Client: The target is a HicB family antitoxin from a type II toxin-antitoxin system of Gammaproteobacteria.

Target sequence: MSNLLQHQGYYGSIEASTEDNCLFGKLLFIHALVNYEGETIAELQAAFREAVNDYMATCQELGR

Starting antibody Fv, numbered sequentially along each chain: VH: QVQLVQSGAEVKKPGASVKVSCKASGYTFTDHIIHWVRQAPGQGLEWVGWIDPYDGFAFYAQKFRGRVTMTRDTSISTAYMELSRLRSDDTAVYYCARREDRGPHYVFGYWGRGTLVTVSS VL: QAVLTQPPSVSGAPGQRVTISCTGSSSNTRYRKSVHWYQQLPGTAPKLLIYGKSNRASGVPDRFSGSKSGTSASLAITGLQAEDEADYYCQSQGSNAWDEVFGGGTQLTVL

In silico complex, binder last:
Amino acid sequence: MSNLLQHQGYYGSIEASTEDNCLFGKLLFIHALVNYEGETIAELQAAFREAVNDYMATCQELGR
Amino acid sequence: QVQLVQSGAEVKKPGASVKVSCKASGYTFTDHIIHWVRQAPGQGLEWVGWIDPYDGFAFYAQKFRGRVTMTRDTSISTAYMELSRLRSDDTAVYYCARREDRGPHYVFGYWGRGTLVTVSS
Amino acid sequence: QAVLTQPPSVSGAPGQRVTISCTGSSSNTRYRKSVHWYQQLPGTAPKLLIYGKSNRASGVPDRFSGSKSGTSASLAITGLQAEDEADYYCQSQGSNAWDEVFGGGTQLTVL
């Protein structure tokens, strides 16, 4: 499976955790440790967008 | 088997600098973030920062920004943490720890044994 | 910003149950992610104990368990043994994507 989430030019994975019985993902192609999770695809997409927005704000604050 | 072997204890005077090393083995060094965590005598764990050994990108806790530098040498699979302008309250054991990705979780699954840095006049 | 609050100490007799709390400062940020637990025996490095919702690290006995409700997480130890006497730390990501935070630690004494 190669579908990726996309928001504001950032990409994120879509993965399942049998241990936590949830969907999750992480931002790809970046240094920072950015993850997100949700119980449904809709929740996962919302968490992903929020994670991207937070990451962008942090980068802007640090001049990166 | 994953191992993180740290450099030996250091005694420093206030105002000096210290550089602690953490040599990794048993895995591909550039695949995992290395965190640094310190613990003053009788105190709790305090996160210092991390380095991505792939390209040397590092991020520091706000408290240490301006005084800490994290580097690595991929040819010998070794991470370094250097702390400058030492104060007596920098006396602590300094640990390196490898980040583990466990599904949606980032945890510290492997730790070095720690390096005691003593800062005294 | 992000703070994980633990009681400074707890105690219990051998065979009994103890719990250690870990309370975060917000439910609407990255702290909605799971809290992880570490055991530190005297004179040693910390060791991963519990991660995620209730997953035990390799080699951890099933008398150790974790749970989470809202901004609060709990580590429970049943059948308390003398070897459990240690410091326990919770850990989570901080207020942004880049930070990590540990709780202040809890000293467990086995009476």
């Amino acid at each position: 499976m190669s579908n990726l989430l996309q928001h504001q030019g950032y990409y994120g994975s879509i993965e399942a955790s049998t241990e936590d019985n949830c969907l999750f993902g992480k931002l790809l192609f970046i240094h920072a440790l950015v993850n997100y999770e949700g119980e449904t695809i809709a929740e996962l997409q919302a968490a992903f967008r929020e994670a991207v927005n937070d990451y962008m704000a942090t980068c802007q604050e640090l001049g990166r | 088997q994953v191992q993180l072997v740290q450099s030996g204890a250091e005694v420093k005077k206030p105002g000096a600098s210290v550089k602690v090393s953490c040599k990794a083995s048993g895995y591909t060094f550039t695949d995992h973030i290395i965190h640094w965590v310190r613990q003053a005598p009788g105190q709790g764990l305090e996160w210092v920062g991390w380095i991505d050994p792939y390209d040397g990108f590092a991020f520091y806790a706000q408290k240490f920004r301006g005084r800490v530098t994290m580097t690595r040498d991929t040819s010998i699979s070794t991470a370094y943490m250097e702390l400058s302008r030492l104060r007596s309250d920098d006396t602590a054991v300094y640990y390196c720890a490898r980040r583990e990705d466990r599904g949606p979780h980032y945890v510290f699954g492997y730790w070095g044994r720690g390096t005691l840095v003593t800062v005294s006049s | 910003q992000a703070v994980l609050t633990q009681p400074p100490s707890v105690s219990g007799a051998p065979g009994q149950r103890v719990t250690i709390s870990c309370t975060g400062s917000s439910s609407n940020t990255r702290y909605r992610k799971s809290v992880h637990w570490y055991q530190q025996l005297p004179g040693t490095a910390p060791k991963l104990l519990i991660y995620g919702k209730s997953n035990r690290a390799s080699g951890v006995p099933d008398r150790f368990s974790g749970s989470k409700s809202g901004t609060s997480a709990s580590l429970a130890i049943t059948g308390l043994q003398a070897e459990d006497e240690a410091d326990y730390y919770c850990q989570s990501q901080g207020s942004n994507a880049w930070d990590e935070v540990f709780g202040g630690g809890t000293q467990l004494t086995v009476l």

Consultant: All structures and effects on binding here are computed rather than measured, with a model's score for the interface deciding each comparison.

Client: How does VH Y106W/VL N28H fare? VH Tyr106 rests against target Leu33 and Asn35, while VL Asn28 has no consistent contact.

Consultant: It comes out level with the starting design, which remains our baseline. The tryptophan keeps the contact with target Leu33 but not Asn35, and VL His28 finds no partner. Covering Leu33 may be enough here.

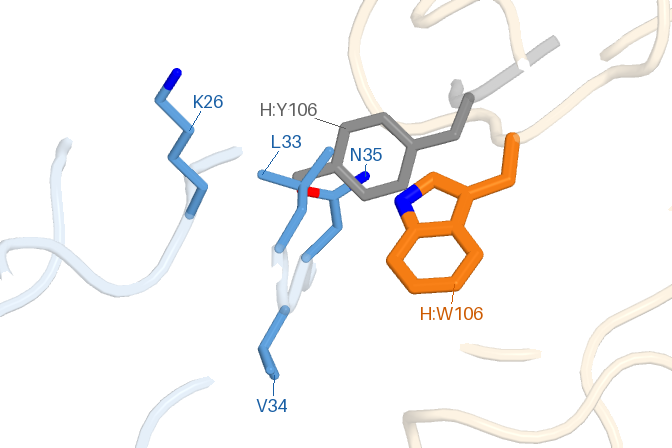
VH Y106W beside target Leu33 and Asn35, with the old side chain gray, the new one orange and target residues blue. The close-ups each come from a single predicted structure, whose polar contacts are dashed; some don't hold up in repeat predictions, and the text doesn't count them.

Client: What about arginine for that same tyrosine, in VH Y106R/VL N96V? VL Asn96 only grazes target Asp54 and Thr58.

Consultant: The prediction is about the same. VH Arg106 hydrogen-bonds to the backbone of target Leu33, VL Val96 stays peripheral, and VH Arg65 gains a salt bridge to target Glu61. These polar contacts may offset the lost ring packing.

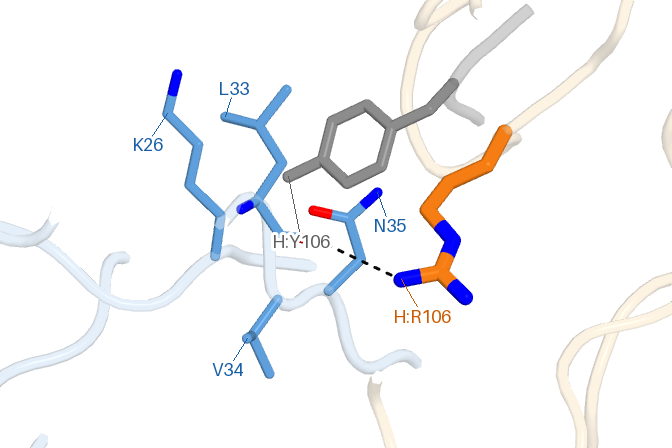
VH Y106R with target Lys26, Leu33, Val34 and Asn35.

Client: In VH D101K/VL K33Q, the original aspartate forms a salt bridge with target Lys26, and the original lysine hydrogen-bonds to the backbone of target Asn35. What happens?

Consultant: By the score, it ties with the baseline. The pose shifts, VH Lys101 pairs with target Glu15, and VL Gln33 makes no lasting contact. The antibody seems to trade one charged partner for another.

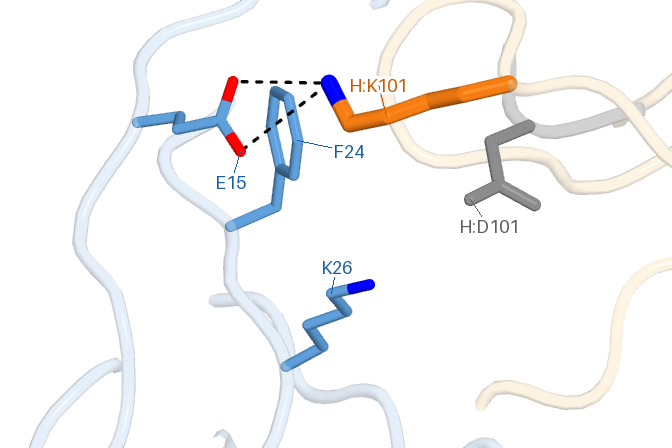
VH D101K with target Glu15, Phe24 and Lys26.

Client: And VL K33L/N55Q? Besides that lysine, it replaces VL Asn55, which touches target Glu19 and hydrogen-bonds to Asp20.

Consultant: It is neither ahead nor behind in the prediction. In a shifted pose, VL Leu33 has no regular partner, and VL Gln55 keeps only the contact with target Glu19. Some CDR-H3 packing goes, while VL Gln93 gains packing against target Leu33. Neither original hydrogen bond appears essential.

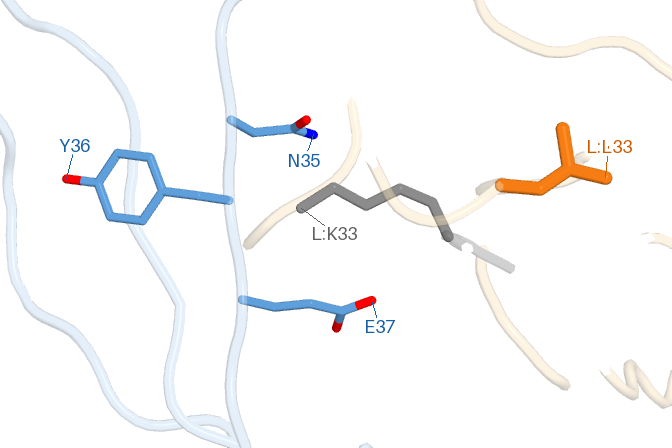
VL K33L with target Asn35, Tyr36 and Glu37.

Client: VL K33R/N96H changes the lysine at target Asn35 and the asparagine near target Asp54 and Thr58. How does it compare?

Consultant: The score is essentially unchanged. VL Arg33 keeps the bond to the backbone of target Asn35 and also engages its side chain. VL His96 lies against target Thr58 and hydrogen-bonds to Glu61. The contacts don't explain why these additions bring no gain.

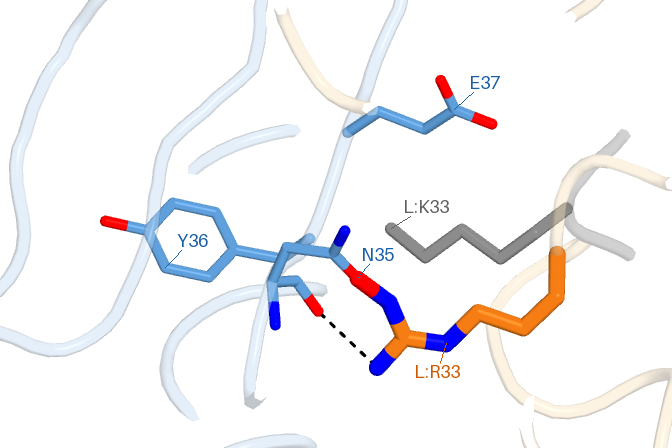
VL K33R alongside target Asn35, Tyr36 and Glu37.

Client: What does VH D55H/VL R30L do? VH Asp55 hydrogen-bonds to target His31, and VL Arg30 just brushes target Asp54.

Consultant: This mutant is inferior by the score. VH His55 still bonds to target His31 and also packs against it, whereas VL Leu30 loses touch with the target. Removing a positive charge near an acidic helix could be the cost, but the two substitutions can't be separated.

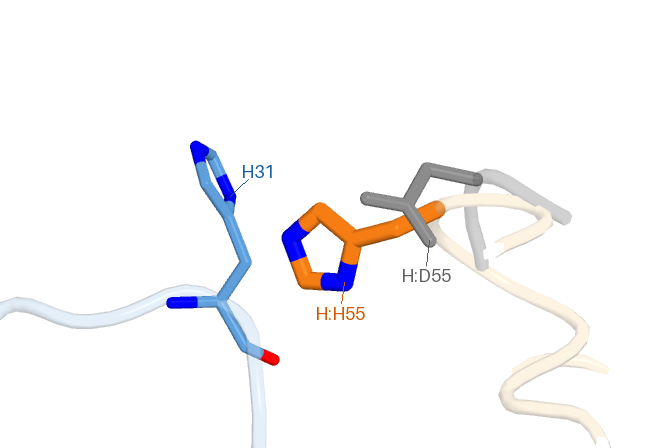
VH D55H near target His31, with the old binder laid onto the new pose.

Client: How about VL G52M? That CDR-L2 glycine makes only glancing contact with target Asp20.

Consultant: It comes out behind in the prediction. No reliable pose emerges, so the methionine's contacts are unknown. Perhaps there is no room for a long side chain, or the loop needs glycine's flexibility.

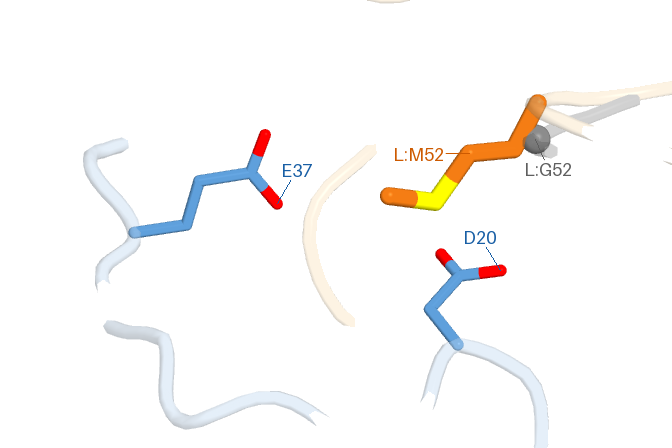
VL G52M near target Asp20 and Glu37, with the mutant laid onto the earlier design's pose.

Client: Take VH R99L/VL A97V. VH Arg99 leans on target Leu33, while VL Ala97 touches target Val34 and bonds through its own backbone to Asp54.

Consultant: The pair is superior by the score and becomes the baseline. VH Leu99 only skims target Leu33, but VL Val97 nestles against target Val34, Asp54 and Tyr55. VL Tyr31 also gains contact with target Ala47 and Glu50. Valine plausibly fills the space beside the helix better than alanine, though neither substitution can be credited alone.

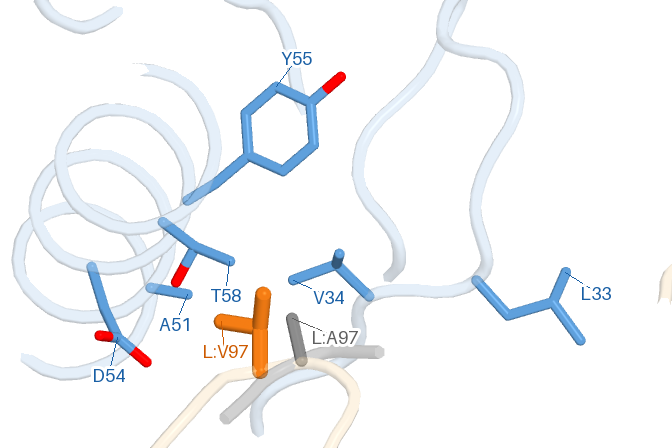
VL A97V among target Val34, Asp54, Tyr55 and Thr58.

Client: On that baseline, what does VL N55K give? The asparagine still touches target Glu19 and hydrogen-bonds to Asp20.

Consultant: A draw by the score, so it isn't kept. VL Lys55 forms salt bridges with both acidic residues, but VH Asp101 loses its bridge to target Lys26 and VH Pro104 its backbone bond to target Asn35. Gains and losses may cancel.

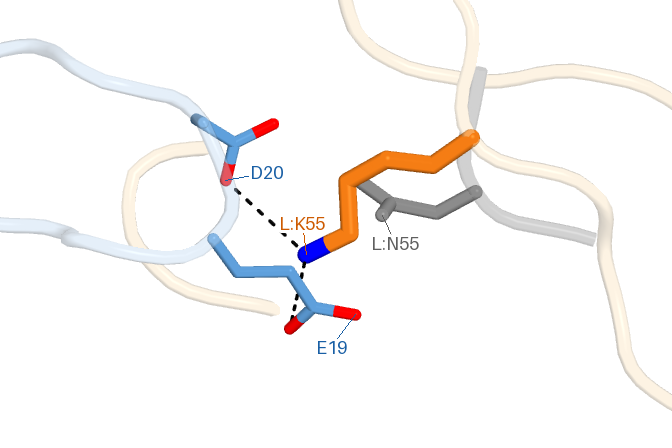
VL N55K with target Glu19 and Asp20.

Client: And VL R32H, where the arginine scarcely reaches target Glu37?

Consultant: The prediction hardly moves. The histidine is just as marginal, which suggests that this side chain matters little in this baseline. Elsewhere, VH Tyr106 picks up a hydrogen bond to target Lys26.

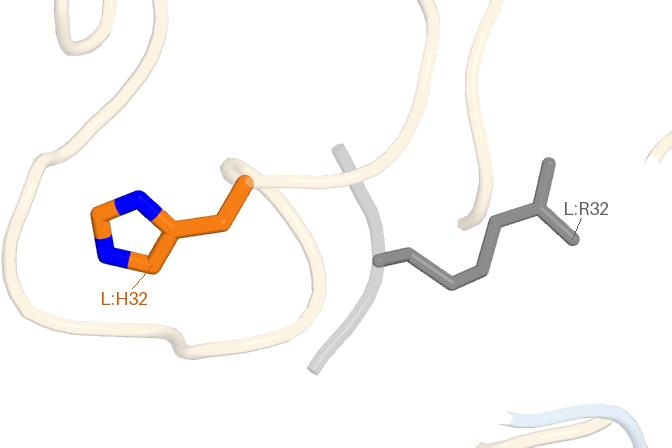
VL R32H, with the old binder laid onto the new pose and no target residue close enough to draw.

Client: What about VL K33D? In this baseline, the lysine makes only faint contact with target Glu37.

Consultant: It comes out ahead in the prediction and is carried forward. VL Asp33 hydrogen-bonds through its backbone to target Glu37, despite bringing like charges close. VL Tyr31 gains a backbone-to-backbone bond with target Glu37 and packs against Tyr36, while VL Arg32 meets target Asn35.

Charge pairing doesn't explain this. My inference is that the short aspartate lets CDR-L1 settle along the target strand. The longer glutamine, leucine and arginine bring no gain here, although each comes with another substitution on the starting design.

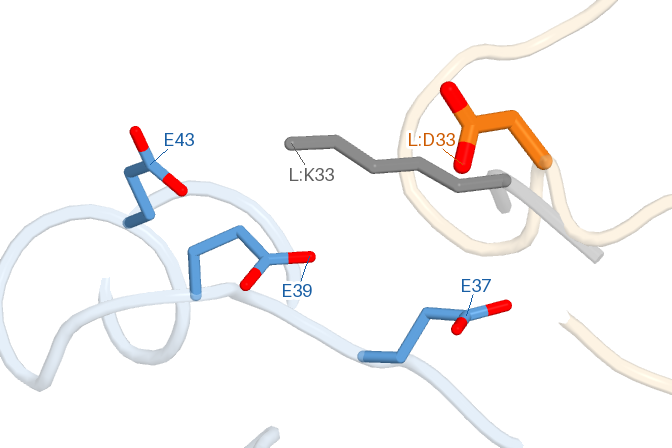
VL K33D with target Glu37, Glu39 and Glu43.

Client: VH Phe59, in CDR-H2, lies against target Thr58 and Leu62. How does VH F59I do?

Consultant: By the score, it is inferior to the new baseline. Isoleucine hardly reaches target Leu62 and no longer contacts Thr58. Hydrophobic character alone seems insufficient, and the ring's reach is probably needed to cover this part of the helix.

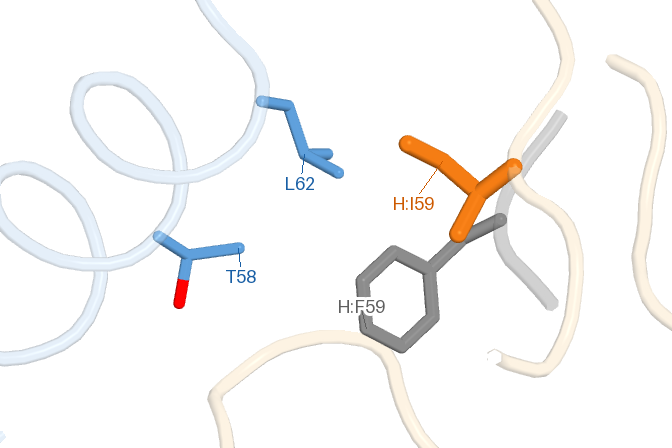
VH F59I with target Thr58 and Leu62.

Client: What about VH Y106I, replacing the tyrosine that covers target Leu33 and Asn35?

Consultant: It is on a par with the baseline in the prediction, and the tyrosine stays. Isoleucine packs against both target residues, while contacts elsewhere are gained and lost. An aromatic ring appears optional at this position.

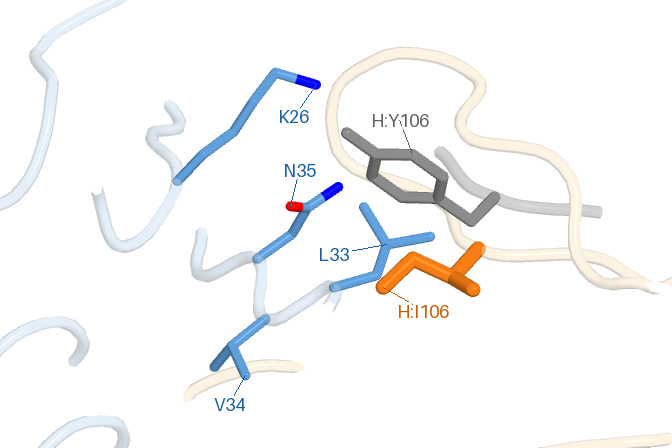
VH Y106I with target Lys26, Leu33, Val34 and Asn35.

Client: Consider VL Y31N/N96Y. VL Tyr31 lies across target Tyr36, Ala47, Glu50, Ala51 and Asp54, hydrogen-bonding to Asp54 and the Glu37 backbone. VL Asn96 remains on the fringe of target Asp54 and Thr58.

Consultant: The prediction puts this mutant behind. VL Asn31 holds no stable contact, and the neighboring VL Arg32 and VL Ser34 lose contacts with the target strand. VL Tyr96 does pack against target Thr58 and Glu61, hydrogen-bonding to the latter. Losing the ring between strand and helix likely outweighs that, though neither substitution is tested alone.

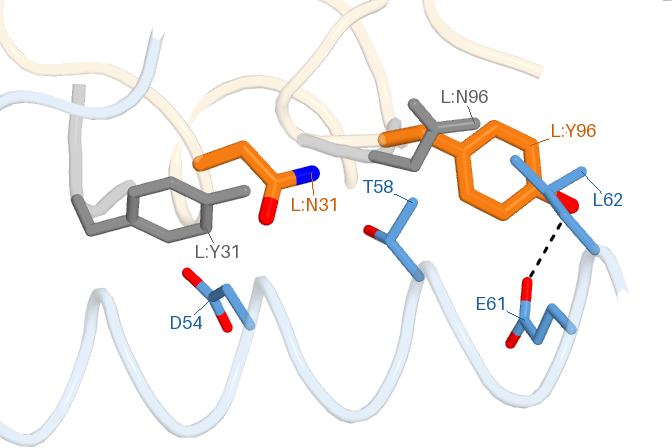
VL Y31N/N96Y with target Asp54, Thr58, Glu61 and Leu62, the old binder laid onto the new pose.

Client: VH His105, in CDR-H3, both touches and hydrogen-bonds to target Asp20. What does VH H105Y do?

Consultant: This one is superior by the score, so it joins the baseline. Tyrosine preserves both interactions with target Asp20 and also packs against Glu37. The longer side chain apparently spans the two sites while still offering a hydrogen-bond donor.

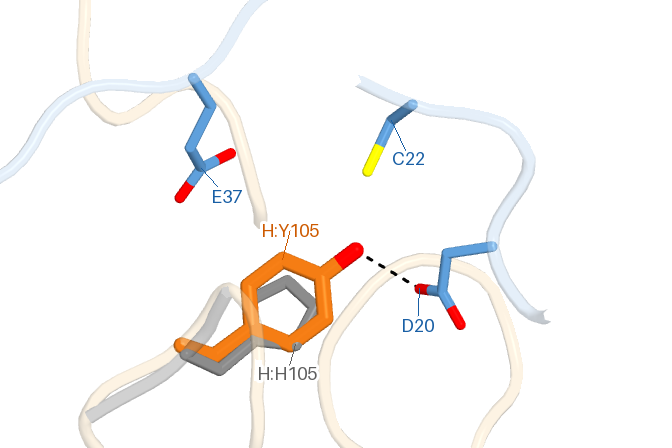
VH H105Y with target Asp20, Cys22 and Glu37.

Client: Next door, VH Tyr106 still sits on target Leu33 and Asn35. How does VH Y106Q compare?

Consultant: It falls behind in the prediction. Glutamine keeps only target Leu33, and VH Tyr105 loses its contact with target Glu37. Glutamine may offer less nonpolar surface than tryptophan, isoleucine or arginine's long stem, but those are tolerated on earlier baselines, so the comparison is loose.

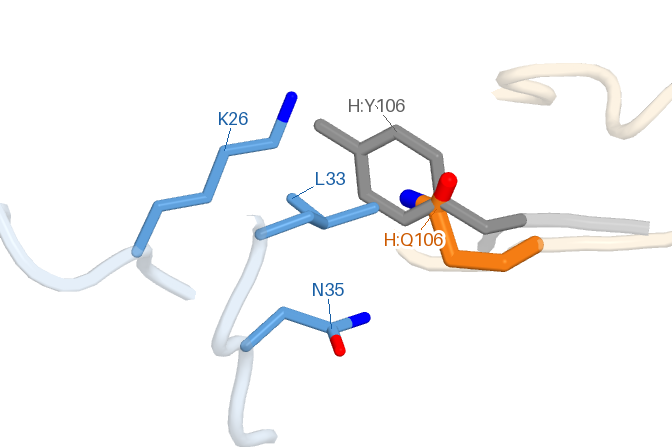
VH Y106Q with target Lys26, Leu33 and Asn35.

Client: And VH D55E? In the current baseline, that aspartate has no persistent contact with the target.

Consultant: The score shows no real difference, and the baseline stands. The longer glutamate reaches target His31, packing against it and forming a hydrogen bond. That bond may only repay the cost of displacing water and ordering a flexible side chain.

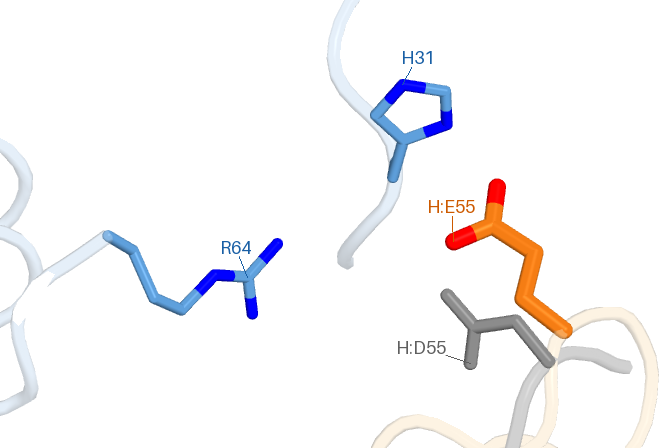
VH D55E with target His31 and Arg64.

Client: VL Trp98, in CDR-L3, contacts target Ala32, Val34, Tyr55 and Thr58, and hydrogen-bonds to the Leu33 backbone. What happens with VL W98F?

Consultant: Phenylalanine is inferior by the score. It keeps target Ala32, Tyr55 and Thr58 and adds Leu62, but loses Val34 and the backbone bond. The site probably suits tryptophan because its larger ring system also carries an NH donor.

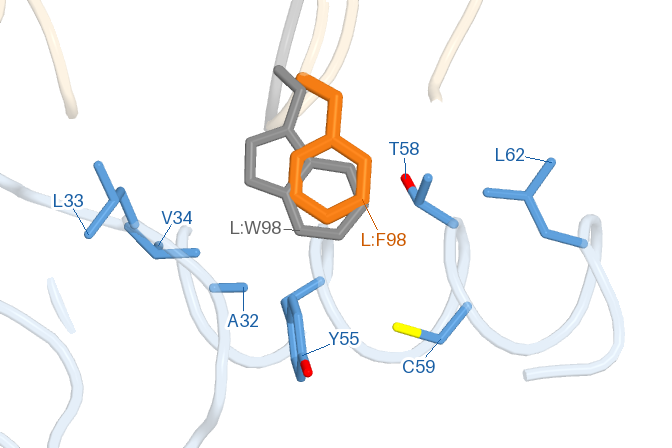
VL W98F among target Ala32, Leu33, Val34, Tyr55, Thr58 and Leu62.

Client: Which design is best overall?

Consultant: The one carrying VH R99L/H105Y and VL K33D/A97V. It comes out far ahead of the start in the prediction, with a confidently modelled interface.

Its sequence: VH: QVQLVQSGAEVKKPGASVKVSCKASGYTFTDHIIHWVRQAPGQGLEWVGWIDPYDGFAFYAQKFRGRVTMTRDTSISTAYMELSRLRSDDTAVYYCARLEDRGPYYVFGYWGRGTLVTVSS VL: QAVLTQPPSVSGAPGQRVTISCTGSSSNTRYRDSVHWYQQLPGTAPKLLIYGKSNRASGVPDRFSGSKSGTSASLAITGLQAEDEADYYCQSQGSNVWDEVFGGGTQLTVL

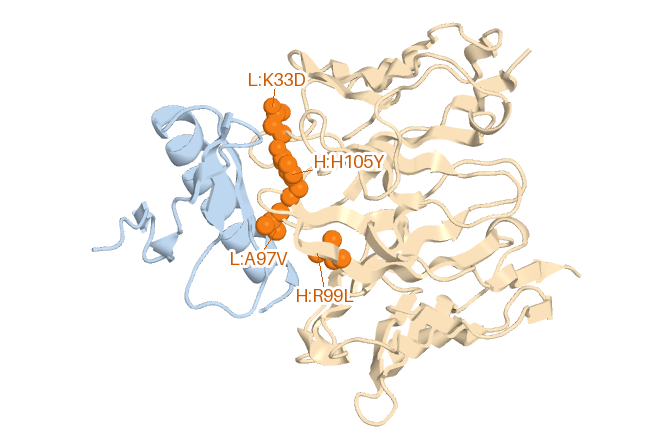
The whole final complex, with the target pale blue, the binder pale orange and side chains that differ from the start as orange spheres.

Client: So what does this target want from a binder?

Consultant: The predictions favor aromatic and hydrophobic packing along the target helix and the adjoining loop. That means tryptophan at VL 98, bonded to the target Leu33 backbone, and phenylalanine at VH 59, over target Thr58 and Leu62. Paired substitutions also point to tyrosine at VL 31, and to valine at VL 97 together with leucine at VH 99.

Along the target strand from Asn35 to Glu37, they favor backbone hydrogen bonds from CDR-L1, with aspartate at VL 33. Tyrosine at VH 105 links target Asp20 and Glu37, while VH 106 can be tyrosine or another side chain with enough nonpolar surface to cover target Leu33.

They argue against shrinking the aromatics at VL 98, VH 59 and probably VL 31, and against glutamine at VH 106, methionine at VL 52 and the VH D55H/VL R30L pair. Extra salt bridges or hydrogen bonds from VL 55 or VH 55 bring no predicted gain by themselves.